Editing a nanobody against a DUF1330 protein

The target is a DUF1330 domain-containing protein from Pseudomonadota. The site is a helical surface formed by two separate stretches of its chain, and the binder is a nanobody (VHH).

Target sequence: MTAYVIFDVDIRDPKQYQEFISGVKPAVEAAGAKYLARGGAHKVYEGDWEPRRIVLLEFPSVAAWESFYNGATYQGLKSIRDACSSARLVSVEGLG

Starting nanobody: DVQLVESGGGLVQAGGSLRLSCAASGFTGSALFMYWGRQAPGKGREWVSGILTGSGTIAYASSVKGRFTISRDNAKNTLYLQMNNLKPEDTALYYCARLDSSDGPREYWGQGTQVTVSS

The two are predicted to dock like this:
Amino acid sequence: MTAYVIFDVDIRDPKQYQEFISGVKPAVEAAGAKYLARGGAHKVYEGDWEPRRIVLLEFPSVAAWESFYNGATYQGLKSIRDACSSARLVSVEGLG
Amino acid sequence: DVQLVESGGGLVQAGGSLRLSCAASGFTGSALFMYWGRQAPGKGREWVSGILTGSGTIAYASSVKGRFTISRDNAKNTLYLQMNNLKPEDTALYYCARLDSSDGPREYWGQGTQVTVSS
């Protein structure tokens, strides 16, 4: 089943975050995933929710996402991201 | 053929030091992210330290911060890990890894070098 991962990222240091982006994009693609949305314009229609930067990824499965998430490459990149931003993320299984 | 070859492992007493090297060869593209990982017997792989090559940004796992220092020599295409004040829990197979841009994004790993820290 296809899996989707939603990120909401509050960037504190935009310069360092851009460097993280250039590293993580190739890592995501190497894992067989693709970006569906990557910091595009967004608007809140209901709720008291203030997302900052929204990223939407598609993985072949939840297992593929969890393997990537727990892998040493992502954990290293995550450590760098966490120094310059705060993230909330969730995975959701798709209809396929 | 691309290759990552680690060296510098060995047996050392607690409190001692080792310097690991990772020589890269055959790569035609740019390294995007280079790191050291380790795997203790019966455990999964653990990230230790890495460099984002564009900015030179360096990060360390909390378990090694202050004791380990990552560096690189671009002229020699070599990544280093200076390990000081070694502890028995640092015992592991240490491997280097490289996220490279050649022929699309690819992750590469070496075979590893054994570090054994006796108490």
């Amino acid at each position: 089943m296809t899996a989707y991962v939603i990120f909401d990222v509050d960037i504190r240091d935009p310069k360092q975050y851009q460097e993280f982006i250039s590293g993580v994009k190739p890592a995501v693609e190497a894992a067989g995933a693709k970006y569906l949305a990557r910091g595009g314009a967004h608007k809140v229609y209901e709720g008291d929710w203030e997302p900052r930067r929204i990223v939407l990824l598609e993985f072949p499965s939840v297992a593929a996402w969890e393997s990537f998430y727990n892998g040493a490459t992502y954990q290293g990149l995550k450590s760098i991201r966490d120094a310059c931003s705060s993230a909330r993320l969730v995975s959701v299984e798709g209809l396929g | 053929d691309v290759q990552l070859v680690e060296s510098g492992g060995g047996l050392v007493q607690a409190g001692g030091s080792l310097r690991l090297s990772c020589a890269a060869s055959g790569f035609t593209g740019s390294a995007l992210f280079m790191y050291w990982g380790r795997q203790a017997p019966g455990k999964g792989r653990e990230w230790v330290s890495g460099i984002l090559t564009g900015s030179g940004t360096i990060a360390y796992a909390s378990s090694v911060k202050g004791r380990f220092t990552i560096s690189r020599d671009n002229a020699k295409n070599t990544l280093y890990l200076q390990m000081n004040n070694l502890k028995p829990e640092d015992t592991a197979l240490y491997y280097c890894a490289r996220l490279d841009s050649s022929d699309g994004p690819r992750e590469y790993w070496g075979q590893g070098t054994q570090v054994t820290v006796s108490s």

Numbering runs sequentially along each chain and follows no antibody scheme. One side of the site comprises target E19, F20, S22, G23, P26, A27, E29 and A30, and the other target A72, T73, G76, L77, S79 and I80. Much of this surface is small or nonpolar side chains, with the glutamates and hydroxyls available for hydrogen bonds.

Every structure here is a prediction, and every outcome comes from comparing computed interfaces, with nothing measured. Each step edits the parent, meaning the best design so far.

Step 1. Binding is evaluated for L99->W in CDR3, which is predicted to hurt it badly. In the parent, the leucine rests against target P26 and A27. With tryptophan, the nanobody cannot be placed reliably on the target. The likely reading is that an indole is too bulky for a spot so close to the helix. The starting design remains the parent.

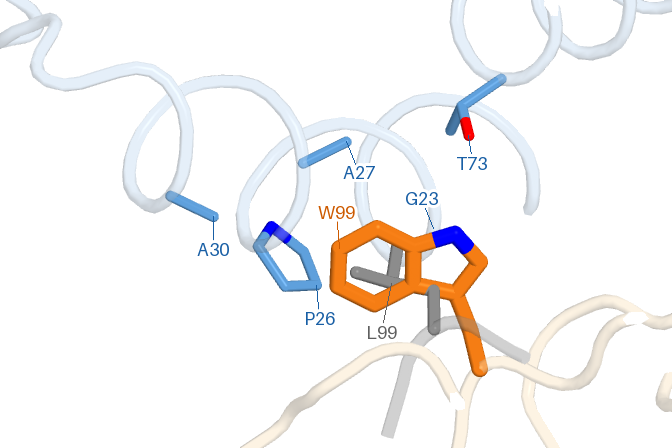
L99->W near target P26, A27 and T73, with the old side chain in gray, the new one in orange and target residues in blue. These views use one predicted model apiece and draw its polar contacts as dashes; the discussion ignores those that don't recur across predictions.

Step 2. Checked in silico, Y35->Q in CDR1 looks like a downgrade. The tyrosine lies against target A72 and T73 and hydrogen-bonds to both the side chain and the backbone of T73. Glutamine keeps the A72 contact and a hydrogen bond to T73, but gives up the backbone bond and the packing against T73. Binder L52 gains a contact with target L77, apparently too little to compensate. Y35 stays.

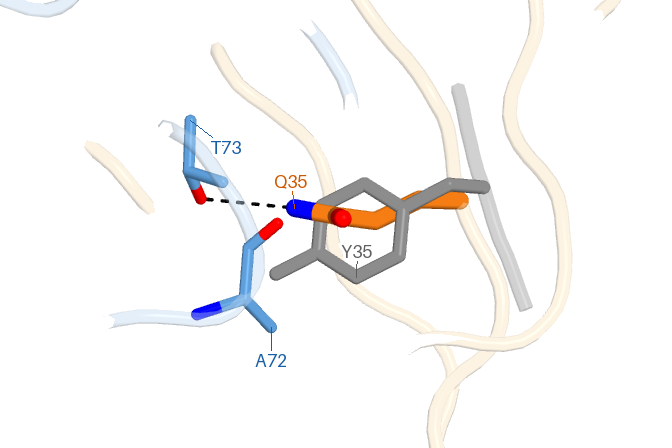
Y35->Q beside target A72 and T73.

Step 3. After F33->L in CDR1, the binder is expected to show a large loss in affinity relative to the parent. The phenyl ring covers target G76, L77 and I80, whereas the leucine variant has no dependable binding geometry. A glycine leaves a flat opening on a helix, which a ring may fill better than a branched side chain does. The edit is dropped.

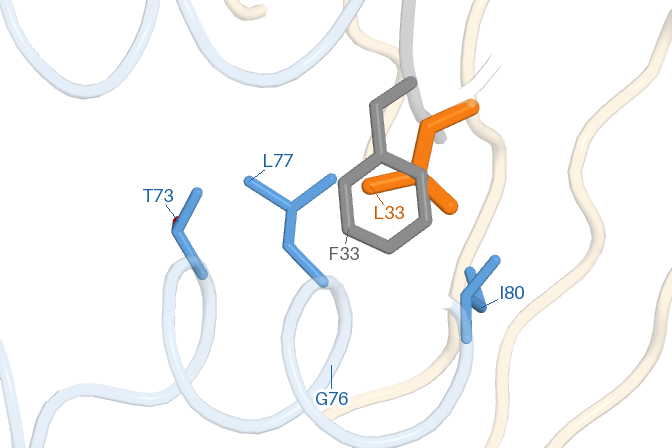
F33->L with target T73, G76, L77 and I80.

Step 4. With P105->W in CDR3, predicted affinity falls sharply. The proline meets target P26, a compact nonpolar contact, and once it is replaced the arrangement of the complex becomes uncertain. Tryptophan adds bulk and removes proline's restraint on the loop, and either could be responsible. The parent keeps P105.

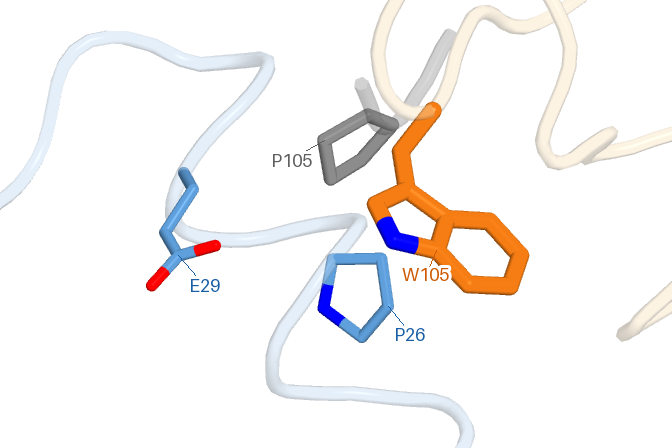
P105->W beside target P26 and E29.

Step 5. Binding is modelled for S101->K in CDR3, and the edit hurts it. Neither the serine nor the lysine holds a lasting contact with the target, so the contacts do not explain the loss. The edit is set aside.

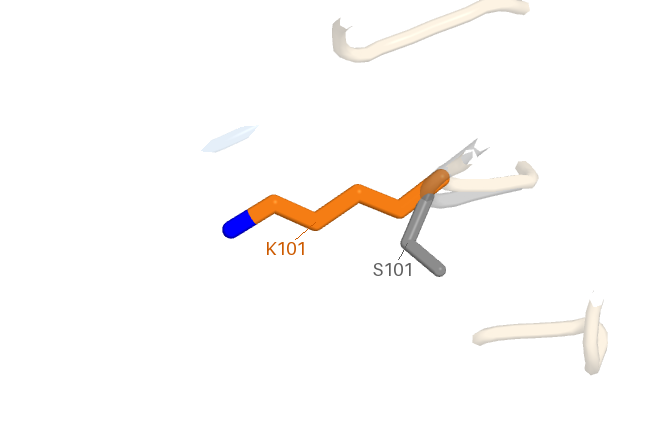
S101->K, with no target residue near enough to be drawn.

Step 6. In silico, L52->F in CDR2 looks like a major downgrade. The leucine touches target E19 and I80, bridging the two sides of the site. Phenylalanine is also hydrophobic, yet it yields no trustworthy complex, which suggests that the space does not accept a larger, rigid ring. L52 stays.

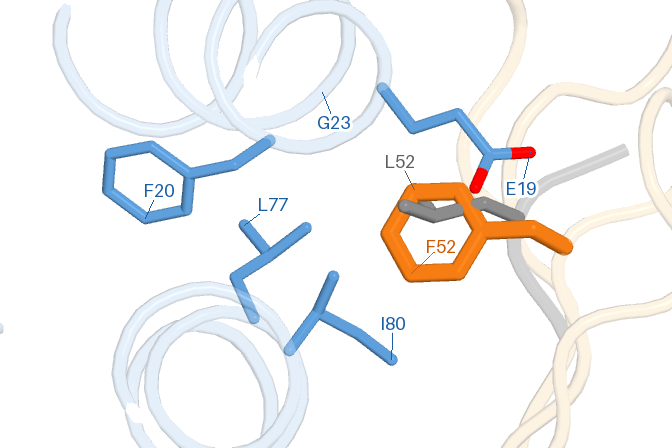
L52->F among target E19, F20, G23, L77 and I80.

Step 7. After F33->M, the binder is predicted to have far less affinity than the parent. The ring's contacts with target G76, L77 and I80 give way to an unresolved interface. Methionine is nonpolar and flexible enough to adapt, so this result, alongside that for leucine, suggests that hydrophobicity alone is not enough here. The parent is unchanged.

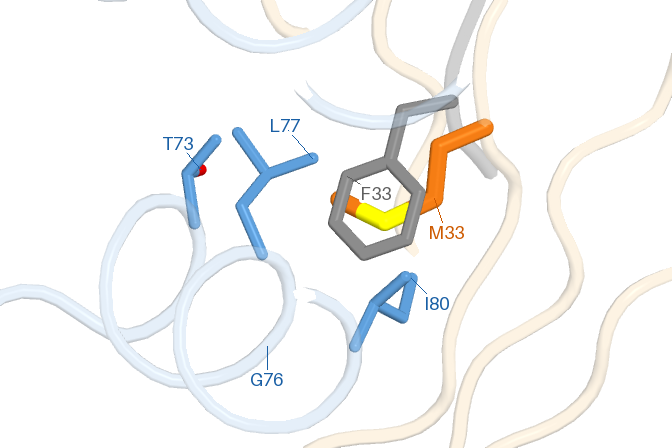
F33->M with target T73, G76, L77 and I80.

Step 8. With L99->Y, computed affinity drops steeply. Where leucine fits against target P26 and A27, tyrosine leaves the nanobody without a settled position. This echoes tryptophan and supports the inference that there is too little room for a large aromatic. The edit is discarded.

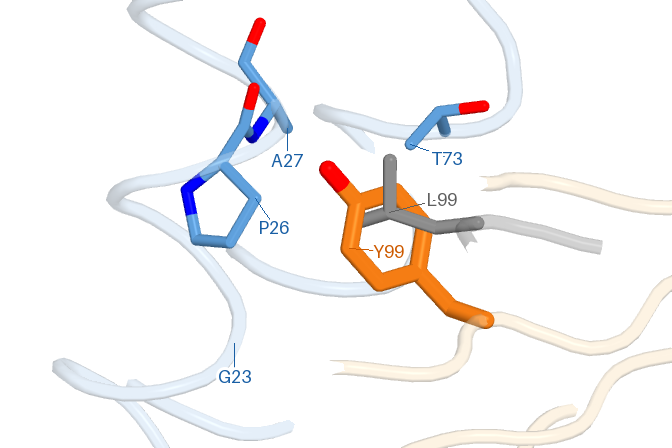
L99->Y near target G23, P26, A27 and T73.

Step 9. Binding is evaluated for Y35->A together with S55->G in CDR2, a pair predicted neither to help nor to hurt. Alanine still touches target A72 but loses the tyrosine's packing and hydrogen bonds with target T73, and binder E107 stops packing against T73 too. Glycine gives up the serine's packing against target E19 while keeping the backbone hydrogen bond to it, and binder T57 gains a hydrogen bond to E19.

That new bond may offset the losses, though the two edits cannot be separated. At least in this combination, the tyrosine is dispensable. Neither edit is carried forward.

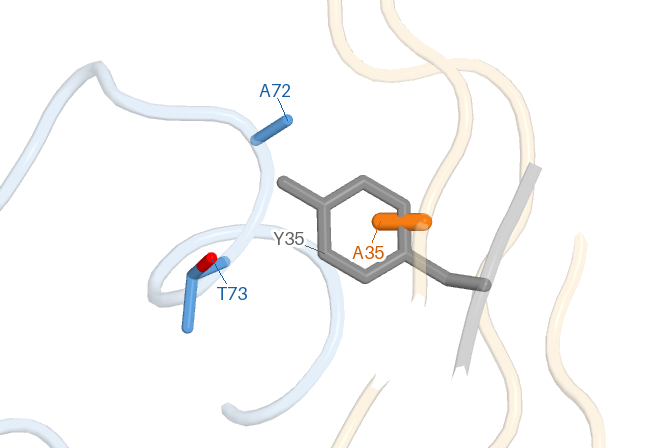
Y35->A beside target A72 and T73.

Step 10. Checked computationally, L52->Y looks like a severe downgrade. The leucine's bridge between target E19 and I80 is replaced by no credible binding mode. A hydroxyl could in principle bond to E19, but tyrosine fares as poorly as phenylalanine, pointing to the ring as the likely problem. The parent keeps leucine.

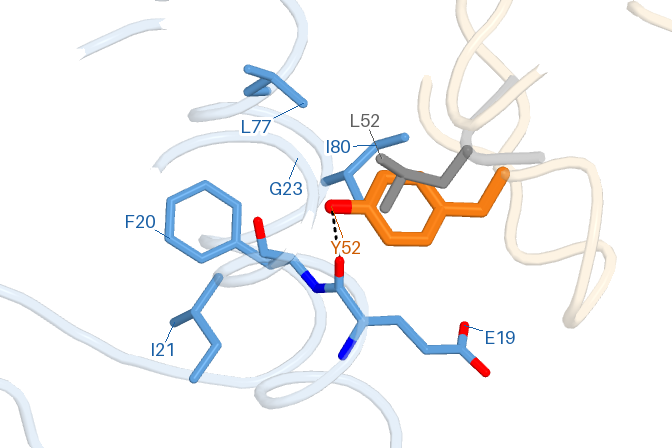
L52->Y among target E19, F20, G23, L77 and I80.

Step 11. After F33->R, a large loss in affinity is expected. The phenylalanine sits on the nonpolar patch of target G76, L77 and I80, while the arginine variant cannot be positioned with any certainty. Burying a charge there, with no acidic partner in that patch, is probably costly. F33 stays.

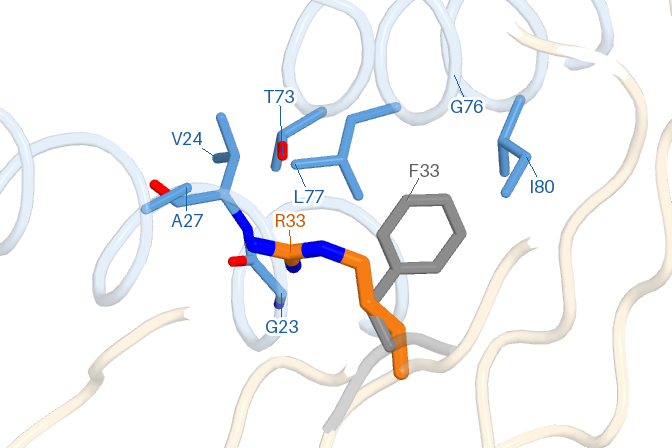
R33 from the F33->R variant, laid onto the parent's pose near target T73, G76, L77 and I80.

Step 12. With Y35->W, modelled affinity falls. Tryptophan still lies against target A72 and T73 but loses the tyrosine's hydrogen bonds to T73, while binder T57 gains one to target E19. The lost bonds may matter, but they cannot be the whole explanation, since alanine also loses them and breaks even when paired with S55->G. The edit is dropped.

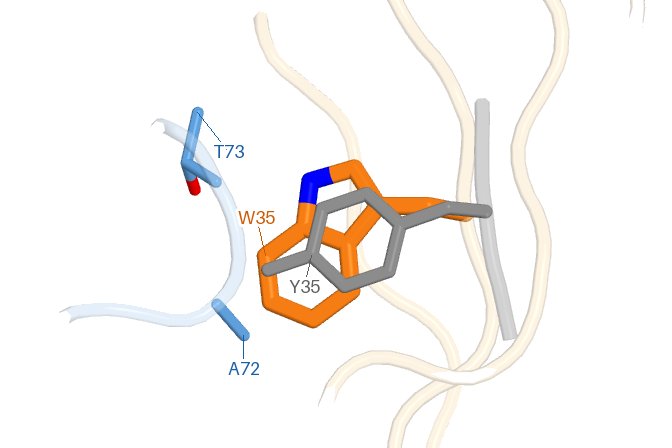
Y35->W beside target A72 and T73.

Step 13. Binding is computed for F33->K, which hurts it greatly. No well-defined interface replaces the ring's contacts with target G76, L77 and I80. Like arginine, lysine removes the aromatic ring and brings a charge to a nonpolar surface, and both changes plausibly count against it. The parent is still the starting design.

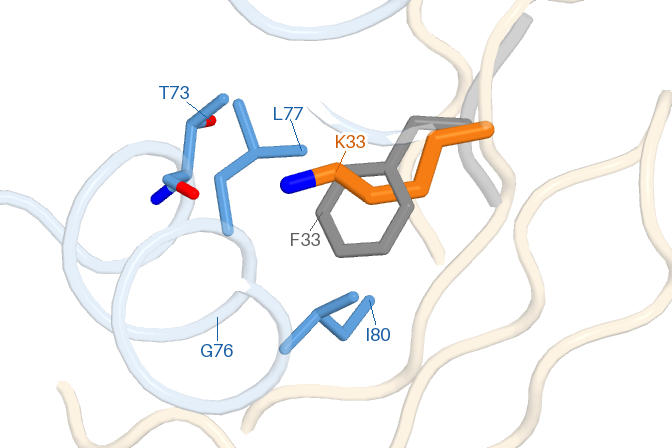
F33->K laid onto the parent's pose, with target T73, G76, L77 and I80.

Step 14. Checked in silico, L32->P in CDR1 together with G54->K in CDR2 looks like an upgrade. Proline keeps the leucine's contact with target P26. The glycine only grazes target E19, and the lysine makes no persistent contact, so there is no evident salt bridge. The gains appear elsewhere: binder S55 and T57 each add hydrogen bonding to target E19, and binder P105 reaches target E29.

Proline may stiffen CDR1, and lysine may complement the nearby acidic surface from a distance, but neither edit is tested alone. The design with both becomes the parent.

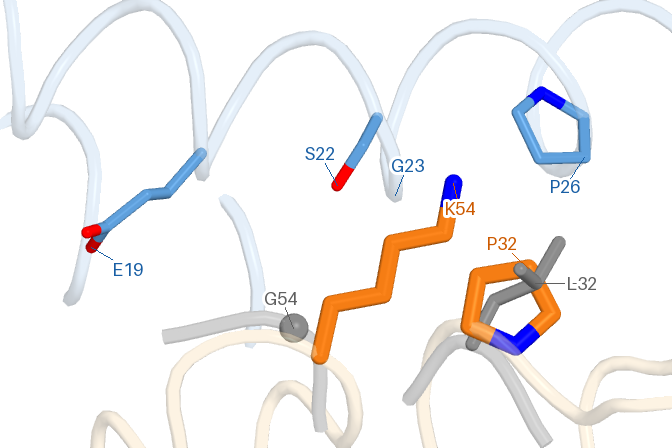
L32->P and G54->K with target E19, S22, G23 and P26.

Step 15. After F33->N and L52->V, the binder is predicted to lose much of the new parent's affinity. In that parent, F33 contacts target G76 and L77, and L52 contacts target E19 and I80. The variant has no reliable placement. Both side chains shrink and one turns polar, which probably hollows out the nonpolar centre of the interface, although the share of each is unknown. Neither edit is kept.

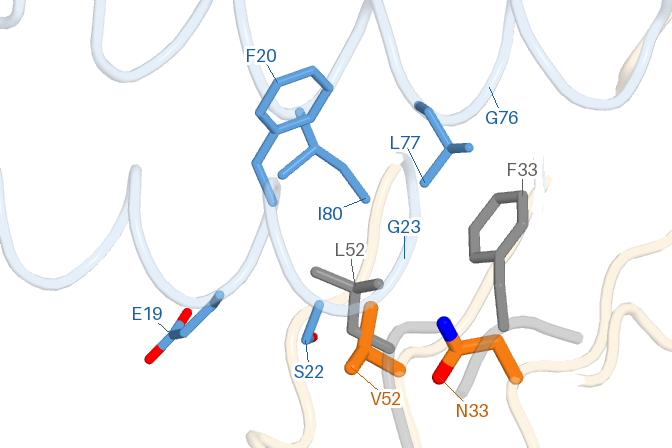
F33->N and L52->V laid onto the parent's pose, near target E19, G76, L77 and I80.

Step 16. With P105->Y, predicted affinity falls a long way. The proline now nestles against target P26, E29 and A30, and tyrosine leaves the complex poorly determined. As with tryptophan, a large aromatic seems unable to stand in for proline's compact shape or its hold on the loop. P105 stays.

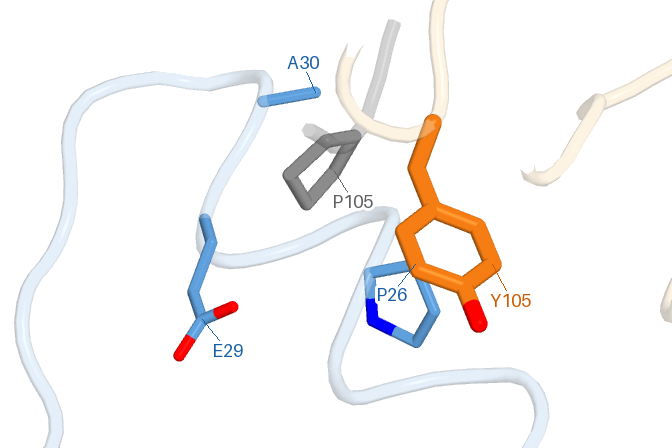
P105->Y beside target P26, E29 and A30.

Step 17. Binding is evaluated for L99->I, which is predicted to help. Isoleucine preserves the contacts with target P26 and A27 and adds target T73, so it touches both sides of the site. It is the same size as leucine but branches closer to the backbone. Given the results for tryptophan and tyrosine, this position appears to reward a change of shape without added bulk. I99 joins the parent.

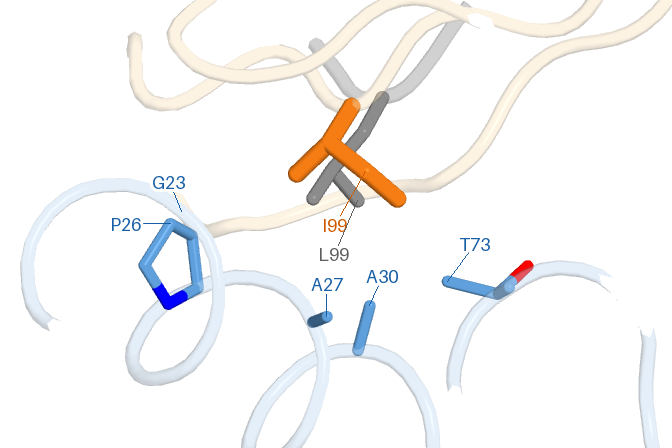
L99->I near target G23, P26, A27, A30 and T73.

Step 18. In silico, F33->Y looks like an upgrade. Phenylalanine touches target G76 and L77, whereas tyrosine retains only L77. Binder I99 also loses target T73, and framework residue W47 loses a contact with target Q75. These contacts do not explain the gain, and no hydrogen bond appears for the new hydroxyl. Tyrosine is, however, the only replacement so far to preserve the aromatic ring. Y33 is carried forward.

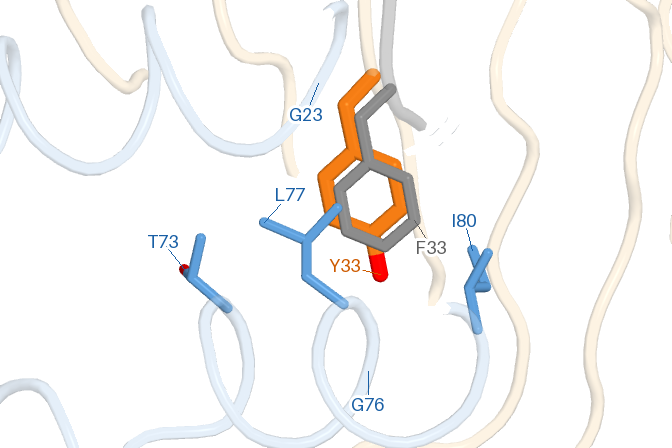
F33->Y with target G23, T73, G76, L77 and I80.

Step 19. After Y33->D and I99->K, the binder is expected to show a large loss in affinity. In the parent, Y33 leans on target L77 and I99 on target P26 and A27. With both residues charged, no convincing complex emerges. Stripping water from charges against nonpolar surface is a likely cost, though the loss cannot be assigned to either edit. Both are dropped.

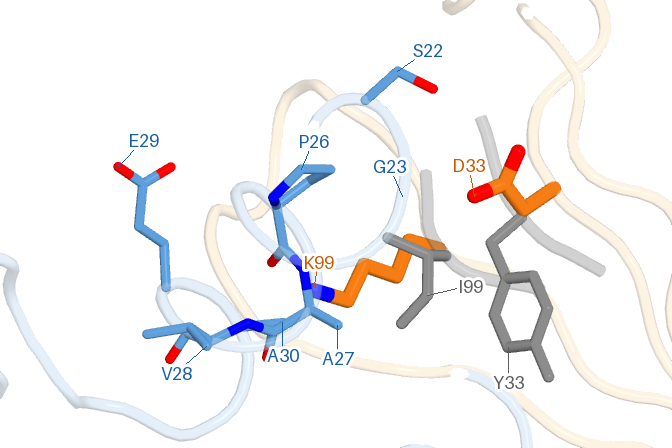
Y33->D and I99->K laid onto the parent's pose, near target G23, P26, A27 and A30.

The best design is the one from step 18, carrying L32->P, F33->Y, G54->K and L99->I. It is predicted to bind far better than the starting nanobody, and its interface is modelled with confidence.

Final nanobody: DVQLVESGGGLVQAGGSLRLSCAASGFTGSAPYMYWGRQAPGKGREWVSGILTKSGTIAYASSVKGRFTISRDNAKNTLYLQMNNLKPEDTALYYCARIDSSDGPREYWGQGTQVTVSS

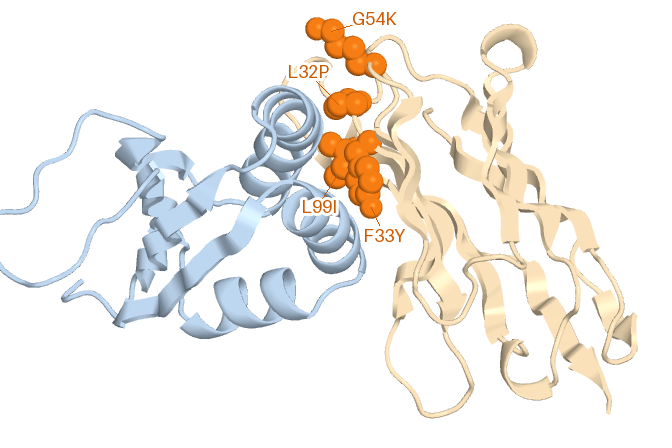
The whole final complex, with the target in pale blue, the binder in pale orange and the side chains that differ from the start as orange spheres.

The predictions favor a closely fitted, uncharged centre against this target. Binder position 33 prefers an aromatic ring against target L77, with tyrosine ahead of phenylalanine. Medium-sized aliphatic side chains flank it: leucine at 52, between target E19 and I80, and isoleucine at 99, against target P26 and A27. Proline suits position 105, by target P26, E29 and A30. Binder P32 and K54 are supported only as a pair.

Around that centre, binder Y35 and E107 hydrogen-bond to target T73, and binder T57 to target E19. Tyrosine is favored over glutamine or tryptophan at 35, although alanine is tolerated alongside G55. Binder W47 covers target A72, G76 and S79, and binder A59 meets target I80, but these two positions, like 57 and 107, are untested by edits.

The predictions argue against aromatic bulk at binder positions 52, 99 and 105, against aliphatic or charged replacements for the ring at 33, and against lysine at 101. At the central contacts, they favor small refinements that keep the character of the side chain, aromatic for aromatic and aliphatic for aliphatic.